Student: The target is a BolA family transcriptional regulator, with this sequence: MQAEDVKSLLQEKLPGTQVEVEGEGCNFQLNLISDELAGQSPVKRQQQVYAHLNAWIADGSIHAVTMKFFSRAAWAERS

The starting antibody Fv, numbered sequentially along each chain, is: VH: QVQLVQSGAEVKKPGASVKVSCKASGYTFTNYDMHWVRQAPGQGLEWMGYIDPKSGSTKYNEKFRGKATMTSDTSASTAYMELSSLRSDDTAVYYCARDMIIKRYLAYWGQGTTVTVSS VL: DIVMTQSPSTLSASVGDRVTITCKASQDVDIVVAWYQQKPGKAPKLLISDTSTLQSGVPSRFSGSGSGTEFTLTISSLQPDDFATYFCQQAQGLTITFGQGTKLEIK

Computed backbone of the complex, before any changes:
């Protein structure tokens, strides 16, 4: 599983969300840039992302995924 | 039922090496990472790293880089952790632990392997 | 790395007491925190995942709360079986860190 595959899928499924992916193999950290998601409750925003990864979780392509959520302003300030 | 069974206690001299095994059963070995956690006598828990048995990829806590080597044998559903150039401060209980799917919460633990390093 | 700092280091309490253990993260860990119980000579046992989700078989007197950088484990009515050492753990990053532990002792 390539990080670019995860990024491409999530950007397609979460319109308006910029997704940056770190990691390799079966273990990825997701940086999700979206004012909407960053403003949602932690449980709700994580569930929205997990819902799109179920097939890869089931076949063992993904073992672990961690998530950080940023507003666009917060992301710009990181760099 | 998920079980992790570790090899028995080891007594080693400084400068020696030790290889601890962790045999897994009750799940698809390659679908989950295997973690190693150290606990020195009277101390807290220290995460050492993990191995992904599917790819062989490893992630180490920087403190243990060069000290610990994690490997696995998928045909035997067994993870290994080798400690090299042992010192007395490597004396500890070493646990293998399997995480949960998606998040690295350590839901299943081996019984621990005591490694004692003394002259 | 994300440092997890527990307080207190030791807590003396009596059966029936309500006790609270606090864990502070050096940076935002969202809700990605677990709590473990460890008795002498035994492996740690996962009690709570995702800050507040009780694992199967864990008594309902255990609860967890928090988000961001501050988290608590609460035992609403302490039982004899609860005297142990407790650890928090974050899994927000690609690496794991544990708090230094809180030893809960009988008063």
């Amino acid at each position: 599983m390539q990080a670019e595959d995860v990024k491409s899928l999530l950007q397609e499924k979460l319109p308006g969300t910029q997704v940056e992916v770190e990691g390799e193999g079966c273990n990825f950290q997701l940086n999700l840039i979206s004012d909407e998601l960053a403003g949602q409750s932690p449980v709700k925003r994580q569930q929205q992302v997990y819902a799109h990864l179920n097939a890869w979780i089931a076949d063992g392509s993904i073992h672990a995924v961690t998530m950080k959520f940023f507003s666009r302003a917060a992301w710009a300030e990181r760099s | 039922q998920v079980q992790l069974v570790q090899s028995g206690a080891e007594v080693k001299k400084p400068g020696a090496s030790v290889k601890v095994s962790c045999k897994a059963s009750g799940y698809t070995f390659t679908n989950y990472d295997m973690h190693w956690v150290r606990q020195a006598p009277g101390q807290g828990l220290e995460w050492m790293g993990y191995i992904d048995p599917k790819s062989g990829s490893t992630k180490y806590n920087e403190k243990f880089r060069g000290k610990a080597t994690m490997t696995s044998d998928t045909s035997a559903s067994t993870a290994y952790m080798e400690l090299s150039s042992l010192r007395s401060d490597d004396t500890a209980v070493y646990y293998c632990a399997r995480d949960m799917i998606i998040k690295r919460y350590l839901a299943y633990w081996g019984q621990g392997t005591t490694v004692t390093v003394s002259s | 790395d994300i440092v997890m700092t527990q307080s207190p280091s030791t807590l003396s309490a009596s059966v029936g007491d309500r006790v609270t253990i606090t864990c502070k993260a050096s940076q935002d860990v969202d809700i990605v925190v677990a709590w473990y119980q460890q008795k002498p000579g035994k492996a740690p046992k996962l009690l709570i995942s995702d800050t507040s989700t009780l694992q199967s078989g864990v008594p309902s007197r255990f609860s967890g709360s928090g988000s961001g950088t501050e988290f608590t484990l609460t035992i609403s009515s302490l039982q004899p079986d609860d005297f142990a050492t407790y650890f928090c753990q974050q899994a927000q990053g690609l690496t794991i860190t544990f708090g230094q532990g809180t030893k809960l002792e009988i008063k």

All structures and binding outcomes here are computed predictions, with nothing measured in a lab.

In the first round, what does K to Q at heavy position 103 do?

Tutor: It is predicted to be harmless, but no improvement. In CDR-H3, heavy K103 hydrogen bonds to target Q46 and Y50 and lies against that tyrosine. Glutamine keeps the Q46 bond and trades the Y50 contacts for a backbone bond to target V65. Heavy I102 also loses its bond to target H63, and light D30 its bond to target Q46. The starting design remains the incumbent.

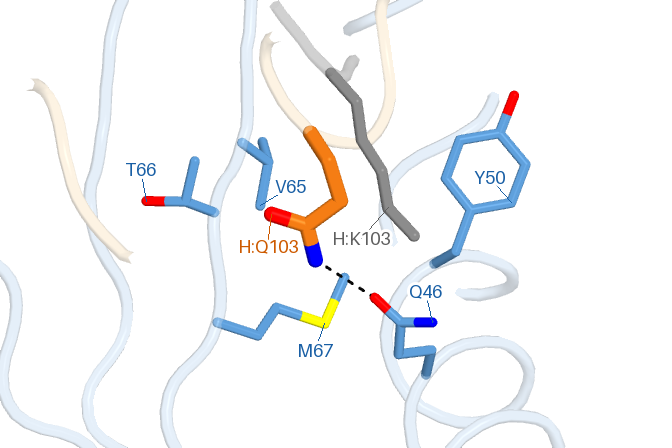
K to Q at heavy position 103, with the old side chain gray, the new one orange, and target Q46, Y50 and V65 among the blue residues. These views use one predicted model apiece and draw its polar contacts as dashes; the discussion ignores those that don't recur across predictions.

Student: What about I to V at light position 31?

Tutor: The prediction is neutral, so the incumbent stays. Both side chains rest against target P42 from CDR-L1, and neighboring light D30 now meets that proline too. Isoleucine's extra carbon appears dispensable here.

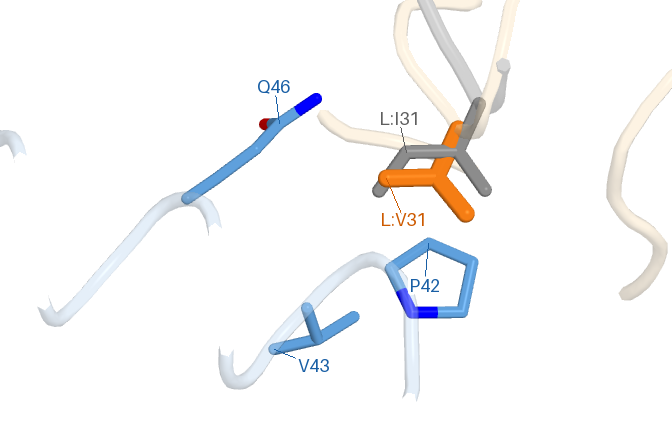
I to V at light position 31, beside target P42, V43 and Q46.

Student: And K to W at heavy position 103?

Tutor: That is predicted to make little difference, and lysine stays. Tryptophan keeps the hydrogen bond to target Q46, leaves target Y50, and lies against Q46, T66 and M67. Heavy D52 gains a bond to target H63, while heavy I102, light D30 and light Q92 lose bonds. The gains and losses may offset each other.

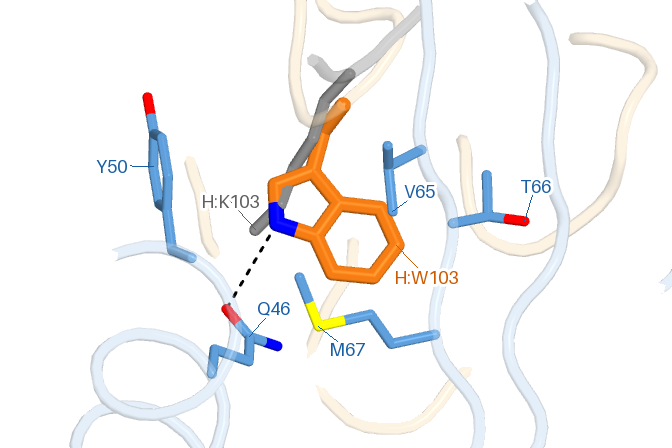
K to W at heavy position 103, with target Q46, Y50, T66 and M67.

Student: How does T to Q at heavy position 30 fare?

Tutor: It comes out as harmless, without displacing the incumbent. Heavy T30, in CDR-H1, hydrogen bonds through its backbone to target H63, whereas glutamine only grazes that histidine. This bond seems to contribute little.

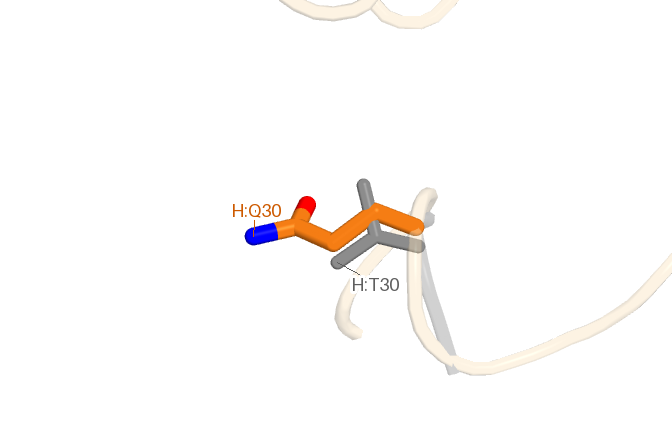
T to Q at heavy position 30, with no target residue near enough to be drawn.

Student: What happens with I to P at heavy position 101?

Tutor: This mutation is predicted to be very helpful and gives a new incumbent. In CDR-H3, isoleucine sits against target I57, while proline only brushes I57 and H63. Heavy N31 gains contact with target G60, and light Q92 loses its backbone bond to target T66. Those contacts don't explain so large a gain. Proline restricts the backbone, so it may hold the loop in a shape that suits the target.

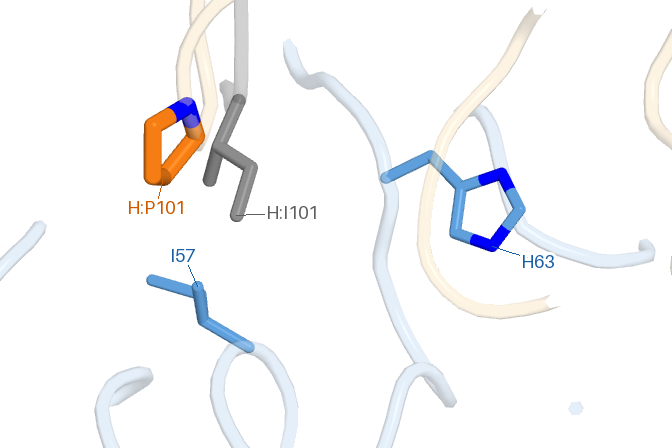
I to P at heavy position 101, near target I57 and H63.

Student: With proline in place, what about D to Y at heavy position 52?

Tutor: It is predicted to be very harmful, so aspartate stays. Heavy D52, in CDR-H2, lightly touches target C26, N27 and H63. With tyrosine, the antibody cannot be placed reliably on the target, leaving no trustworthy new contacts to compare. The ring may be too bulky for this spot.

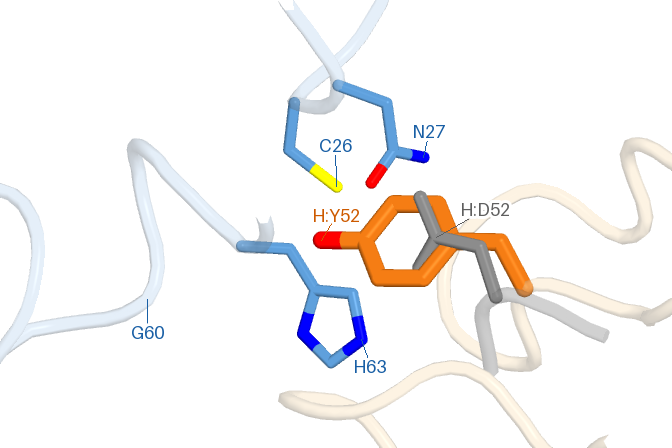
D to Y at heavy position 52, with target C26, N27, G60 and H63.

Student: What does I to G at heavy position 102 do?

Tutor: Glycine is predicted to be very helpful and joins the incumbent. Isoleucine in this CDR-H3 position presses against target Y50, I57 and V65, while its backbone pairs with the backbone of target H63 and V65. Glycine gives up the packing, keeps the pairing, and adds a backbone hydrogen bond to target Y50. Light Q92 gains contact with target K68, and light L94 with target N27 and A64, although heavy K103 loses its bond to target Q46. Removing the side chain plausibly lets the loop settle more comfortably between the target's helix and strand.

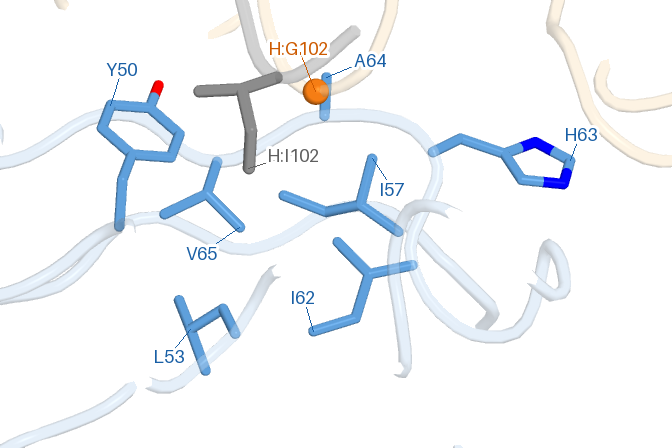
I to G at heavy position 102, among target Y50, I57, H63 and V65.

Student: And G to W at heavy position 102?

Tutor: That is predicted to be very harmful, and glycine is retained. Tryptophan preserves the backbone pairing and contacts target Y50, I57 and M67, but the hydrogen bond to Y50 disappears. Heavy K103 regains target Q46 while leaving target Y50, and light L94 comes away from target A64 and T66. The added bulk may make local contacts at the expense of the wider fit.

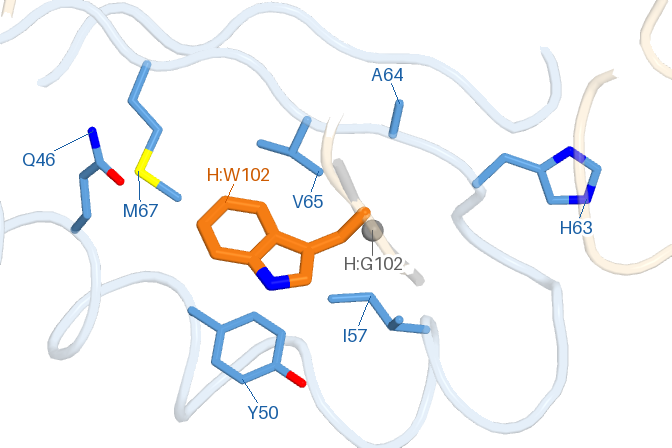
G to W at heavy position 102, with target Y50, I57, H63, V65 and M67.

Student: How about D to T at heavy position 52?

Tutor: A harmless swap in the prediction, which leaves the incumbent as it is. Aspartate skims target C26 and H63, and threonine does likewise while also brushing N27. Taken with the tyrosine result, this suggests that compact size matters more here than negative charge.

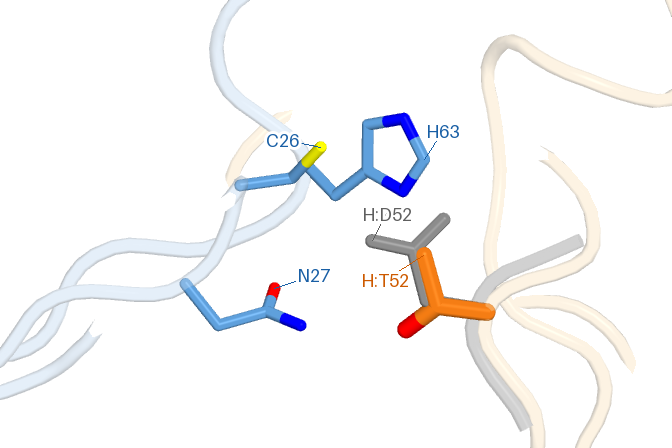
D to T at heavy position 52, near target C26, N27 and H63.

Student: What comes of Y to H at heavy position 32?

Tutor: Essentially no change is predicted, so tyrosine stays. Either ring at this CDR-H1 position makes only glancing contact with target H63, so there is probably little to gain or lose by the exchange.

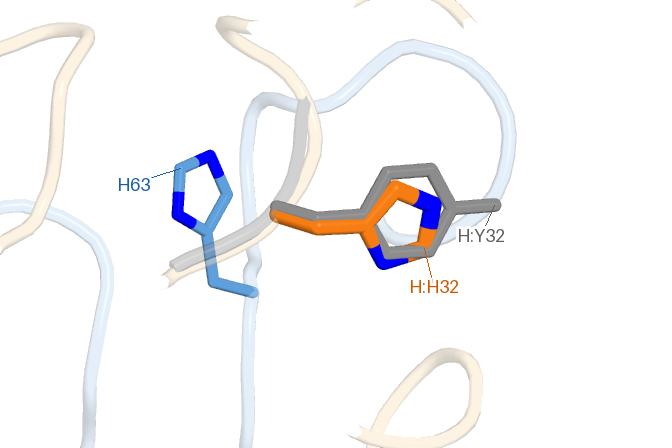
Y to H at heavy position 32, beside target H63.

Student: What about G to D at heavy position 102?

Tutor: Aspartate is predicted to be very harmful and is not carried forward. Glycine's backbone bonds to target Y50, H63 and V65, but the variant yields no dependable arrangement of the complex. Fitting a side chain here may already be costly, and burying a charge near target Y50 and I57 could add to that cost.

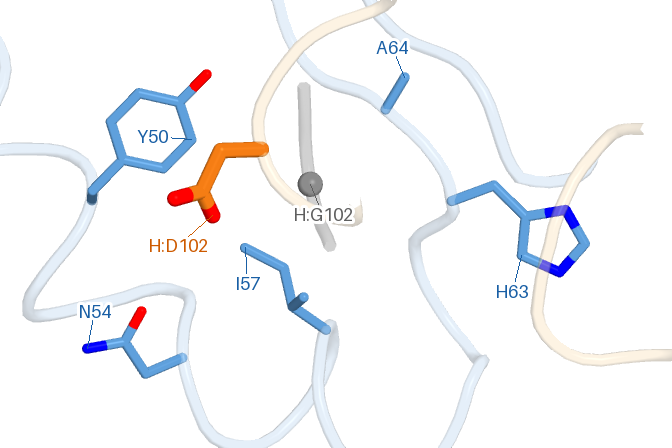
G to D at heavy position 102, with the variant laid onto the incumbent's pose near target Y50, N54, I57 and H63.

Student: How does D to N at heavy position 33 turn out?

Tutor: It is predicted to be helpful, and this variant becomes the incumbent. Both residues, in CDR-H1, hydrogen bond to target N27 and H63 and lean on the histidine. The differences lie nearby: heavy Y50 gains contact with target N27, and heavy D52 meets target C26 and bonds to H63. Meanwhile heavy R104 and light L94 lose contacts with target N27, as does light Q92 with target K68. Asparagine keeps aspartate's reach without its charge, which may suit a site shared with the acidic heavy D52.

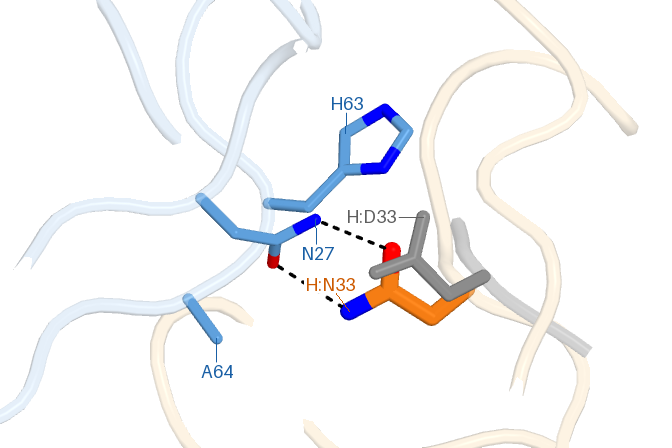
D to N at heavy position 33, with target N27, H63 and A64.

Student: On that background, what does I to N at light position 31 do?

Tutor: The predicted effect is neutral, and isoleucine stays. It contacts target P42 and V43, whereas asparagine keeps P42, lets go of V43 and hydrogen bonds to target Q46. Light D30 also gains contact with P42. A polar interaction seems able to replace some hydrophobic contact along this target helix.

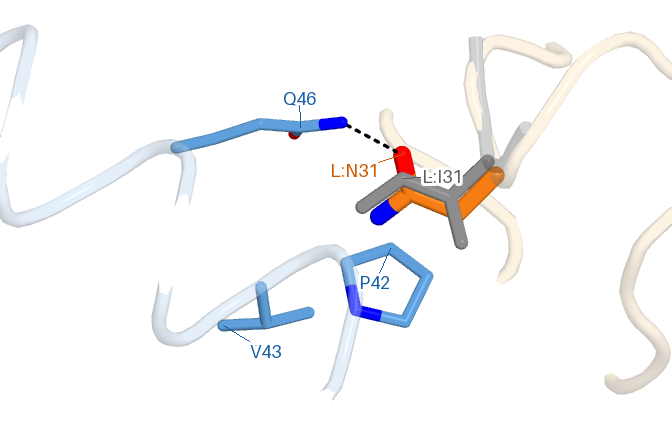
I to N at light position 31, beside target P42, V43 and Q46.

Student: And D to L at light position 50?

Tutor: This one is predicted to be harmful, so the incumbent holds. Either residue in this CDR-L2 position only just reaches target Q46, so direct contact doesn't explain it. Elsewhere, light D30 gains a bond to Q46, but heavy G102 loses its bond to target Y50, heavy K54 its bond to target G60, and heavy D52 its packing against target C26. Leucine may indirectly shift how the heavy loops sit.

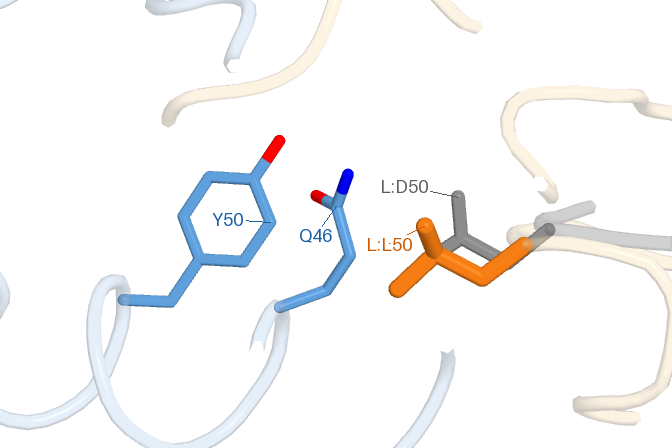
D to L at light position 50, with target Q46 and Y50.

Student: What happens with N to Q at heavy position 33?

Tutor: Glutamine is predicted to be harmful, and asparagine is kept. The hydrogen bond to target N27 survives, but the bond and packing with target H63 go. CDR-H2 contacts rearrange too: heavy D52 switches from target C26 to N27, heavy Y50 leaves N27, and heavy K54 meets target H63. Since the amide group is the same, the extra length is the likely problem.

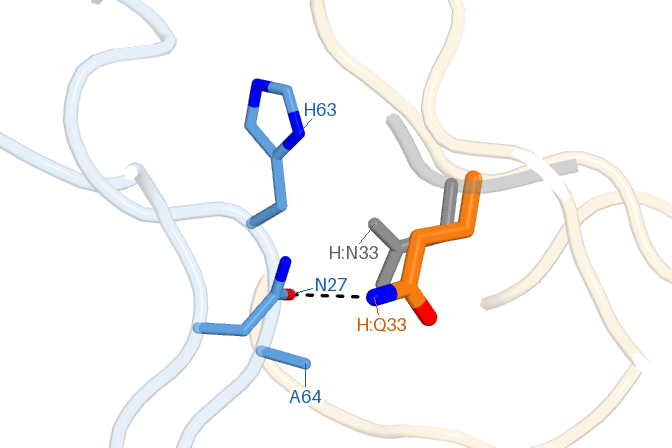
N to Q at heavy position 33, near target N27, H63 and A64.

Student: How about Y to F at heavy position 50?

Tutor: It is predicted to be harmless, with no gain to unseat the incumbent. Both rings in this CDR-H2 position lie against target N27, suggesting that the contact has no need of tyrosine's hydroxyl.

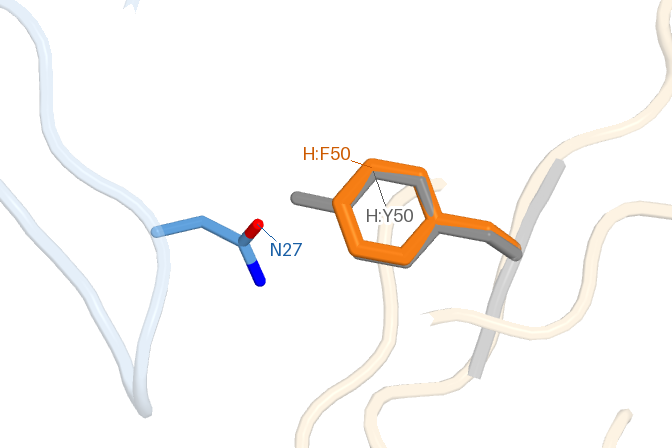
Y to F at heavy position 50, beside target N27.

Student: What does G to Q at heavy position 102 do?

Tutor: The mutation is predicted to be very harmful, so glycine remains. Glutamine keeps the backbone pairing with target H63 and V65 and rests against target Y50 and I57, but loses the hydrogen bond to Y50. Although heavy K103 regains target Q46, heavy N33 loses its bond to target H63 and heavy S57 its contact with target E24. Even a flexible, uncharged side chain seems to disturb the fit.

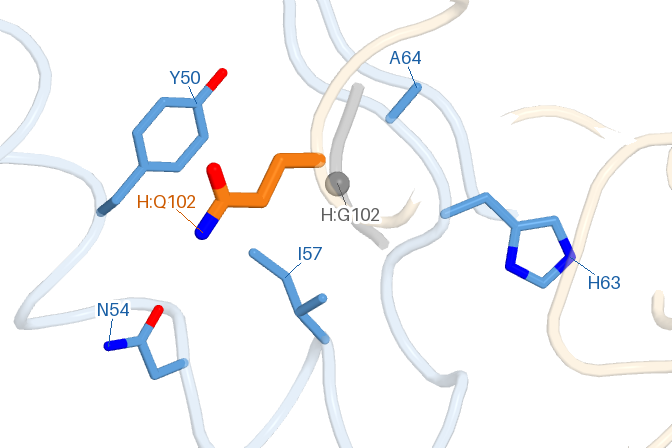
G to Q at heavy position 102, among target Y50, N54, I57 and H63.

Student: Which design comes out best across the rounds?

Tutor: The incumbent carrying D to N at heavy position 33, I to P at heavy position 101 and I to G at heavy position 102. It is predicted to bind far better than the start, with a confidently modelled interface. Its sequence is: VH: QVQLVQSGAEVKKPGASVKVSCKASGYTFTNYNMHWVRQAPGQGLEWMGYIDPKSGSTKYNEKFRGKATMTSDTSASTAYMELSSLRSDDTAVYYCARDMPGKRYLAYWGQGTTVTVSS VL: DIVMTQSPSTLSASVGDRVTITCKASQDVDIVVAWYQQKPGKAPKLLISDTSTLQSGVPSRFSGSGSGTEFTLTISSLQPDDFATYFCQQAQGLTITFGQGTKLEIK

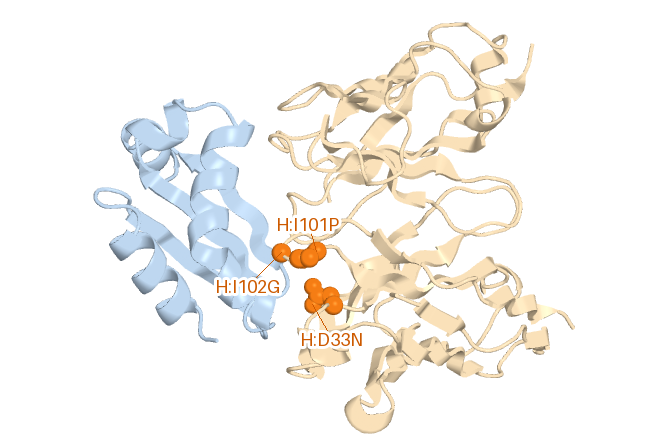
The whole final complex, with the target pale blue, the binder pale orange, and side chains that differ from the start as orange spheres.

Student: So what does this target want from a binder?

Tutor: The predictions favor a CDR-H3 that engages through its backbone. Glycine at heavy 102 bonds to target Y50, H63 and V65, and proline at heavy 101 perhaps steadies the loop. At heavy 33, they favor asparagine's short, neutral amide, bridging target N27 and H63. Nearby, a compact residue suits heavy 52, and either tyrosine or phenylalanine serves at heavy 50.

Around that core, light D30 forms a salt bridge with target R45, light Q92 bonds to the backbone of target M67, and light L94 lies against target Q29, though no mutation tests these directly. Heavy 30, 32 and 103 and light 31 tolerate the substitutions tried.

Above all, the predictions argue against a side chain at heavy 102, where isoleucine, tryptophan, aspartate and glutamine all fare far worse than glycine, even when they add packing. They also disfavor a bulky ring at heavy 52, a longer amide at heavy 33, and leucine in place of aspartate at light 50.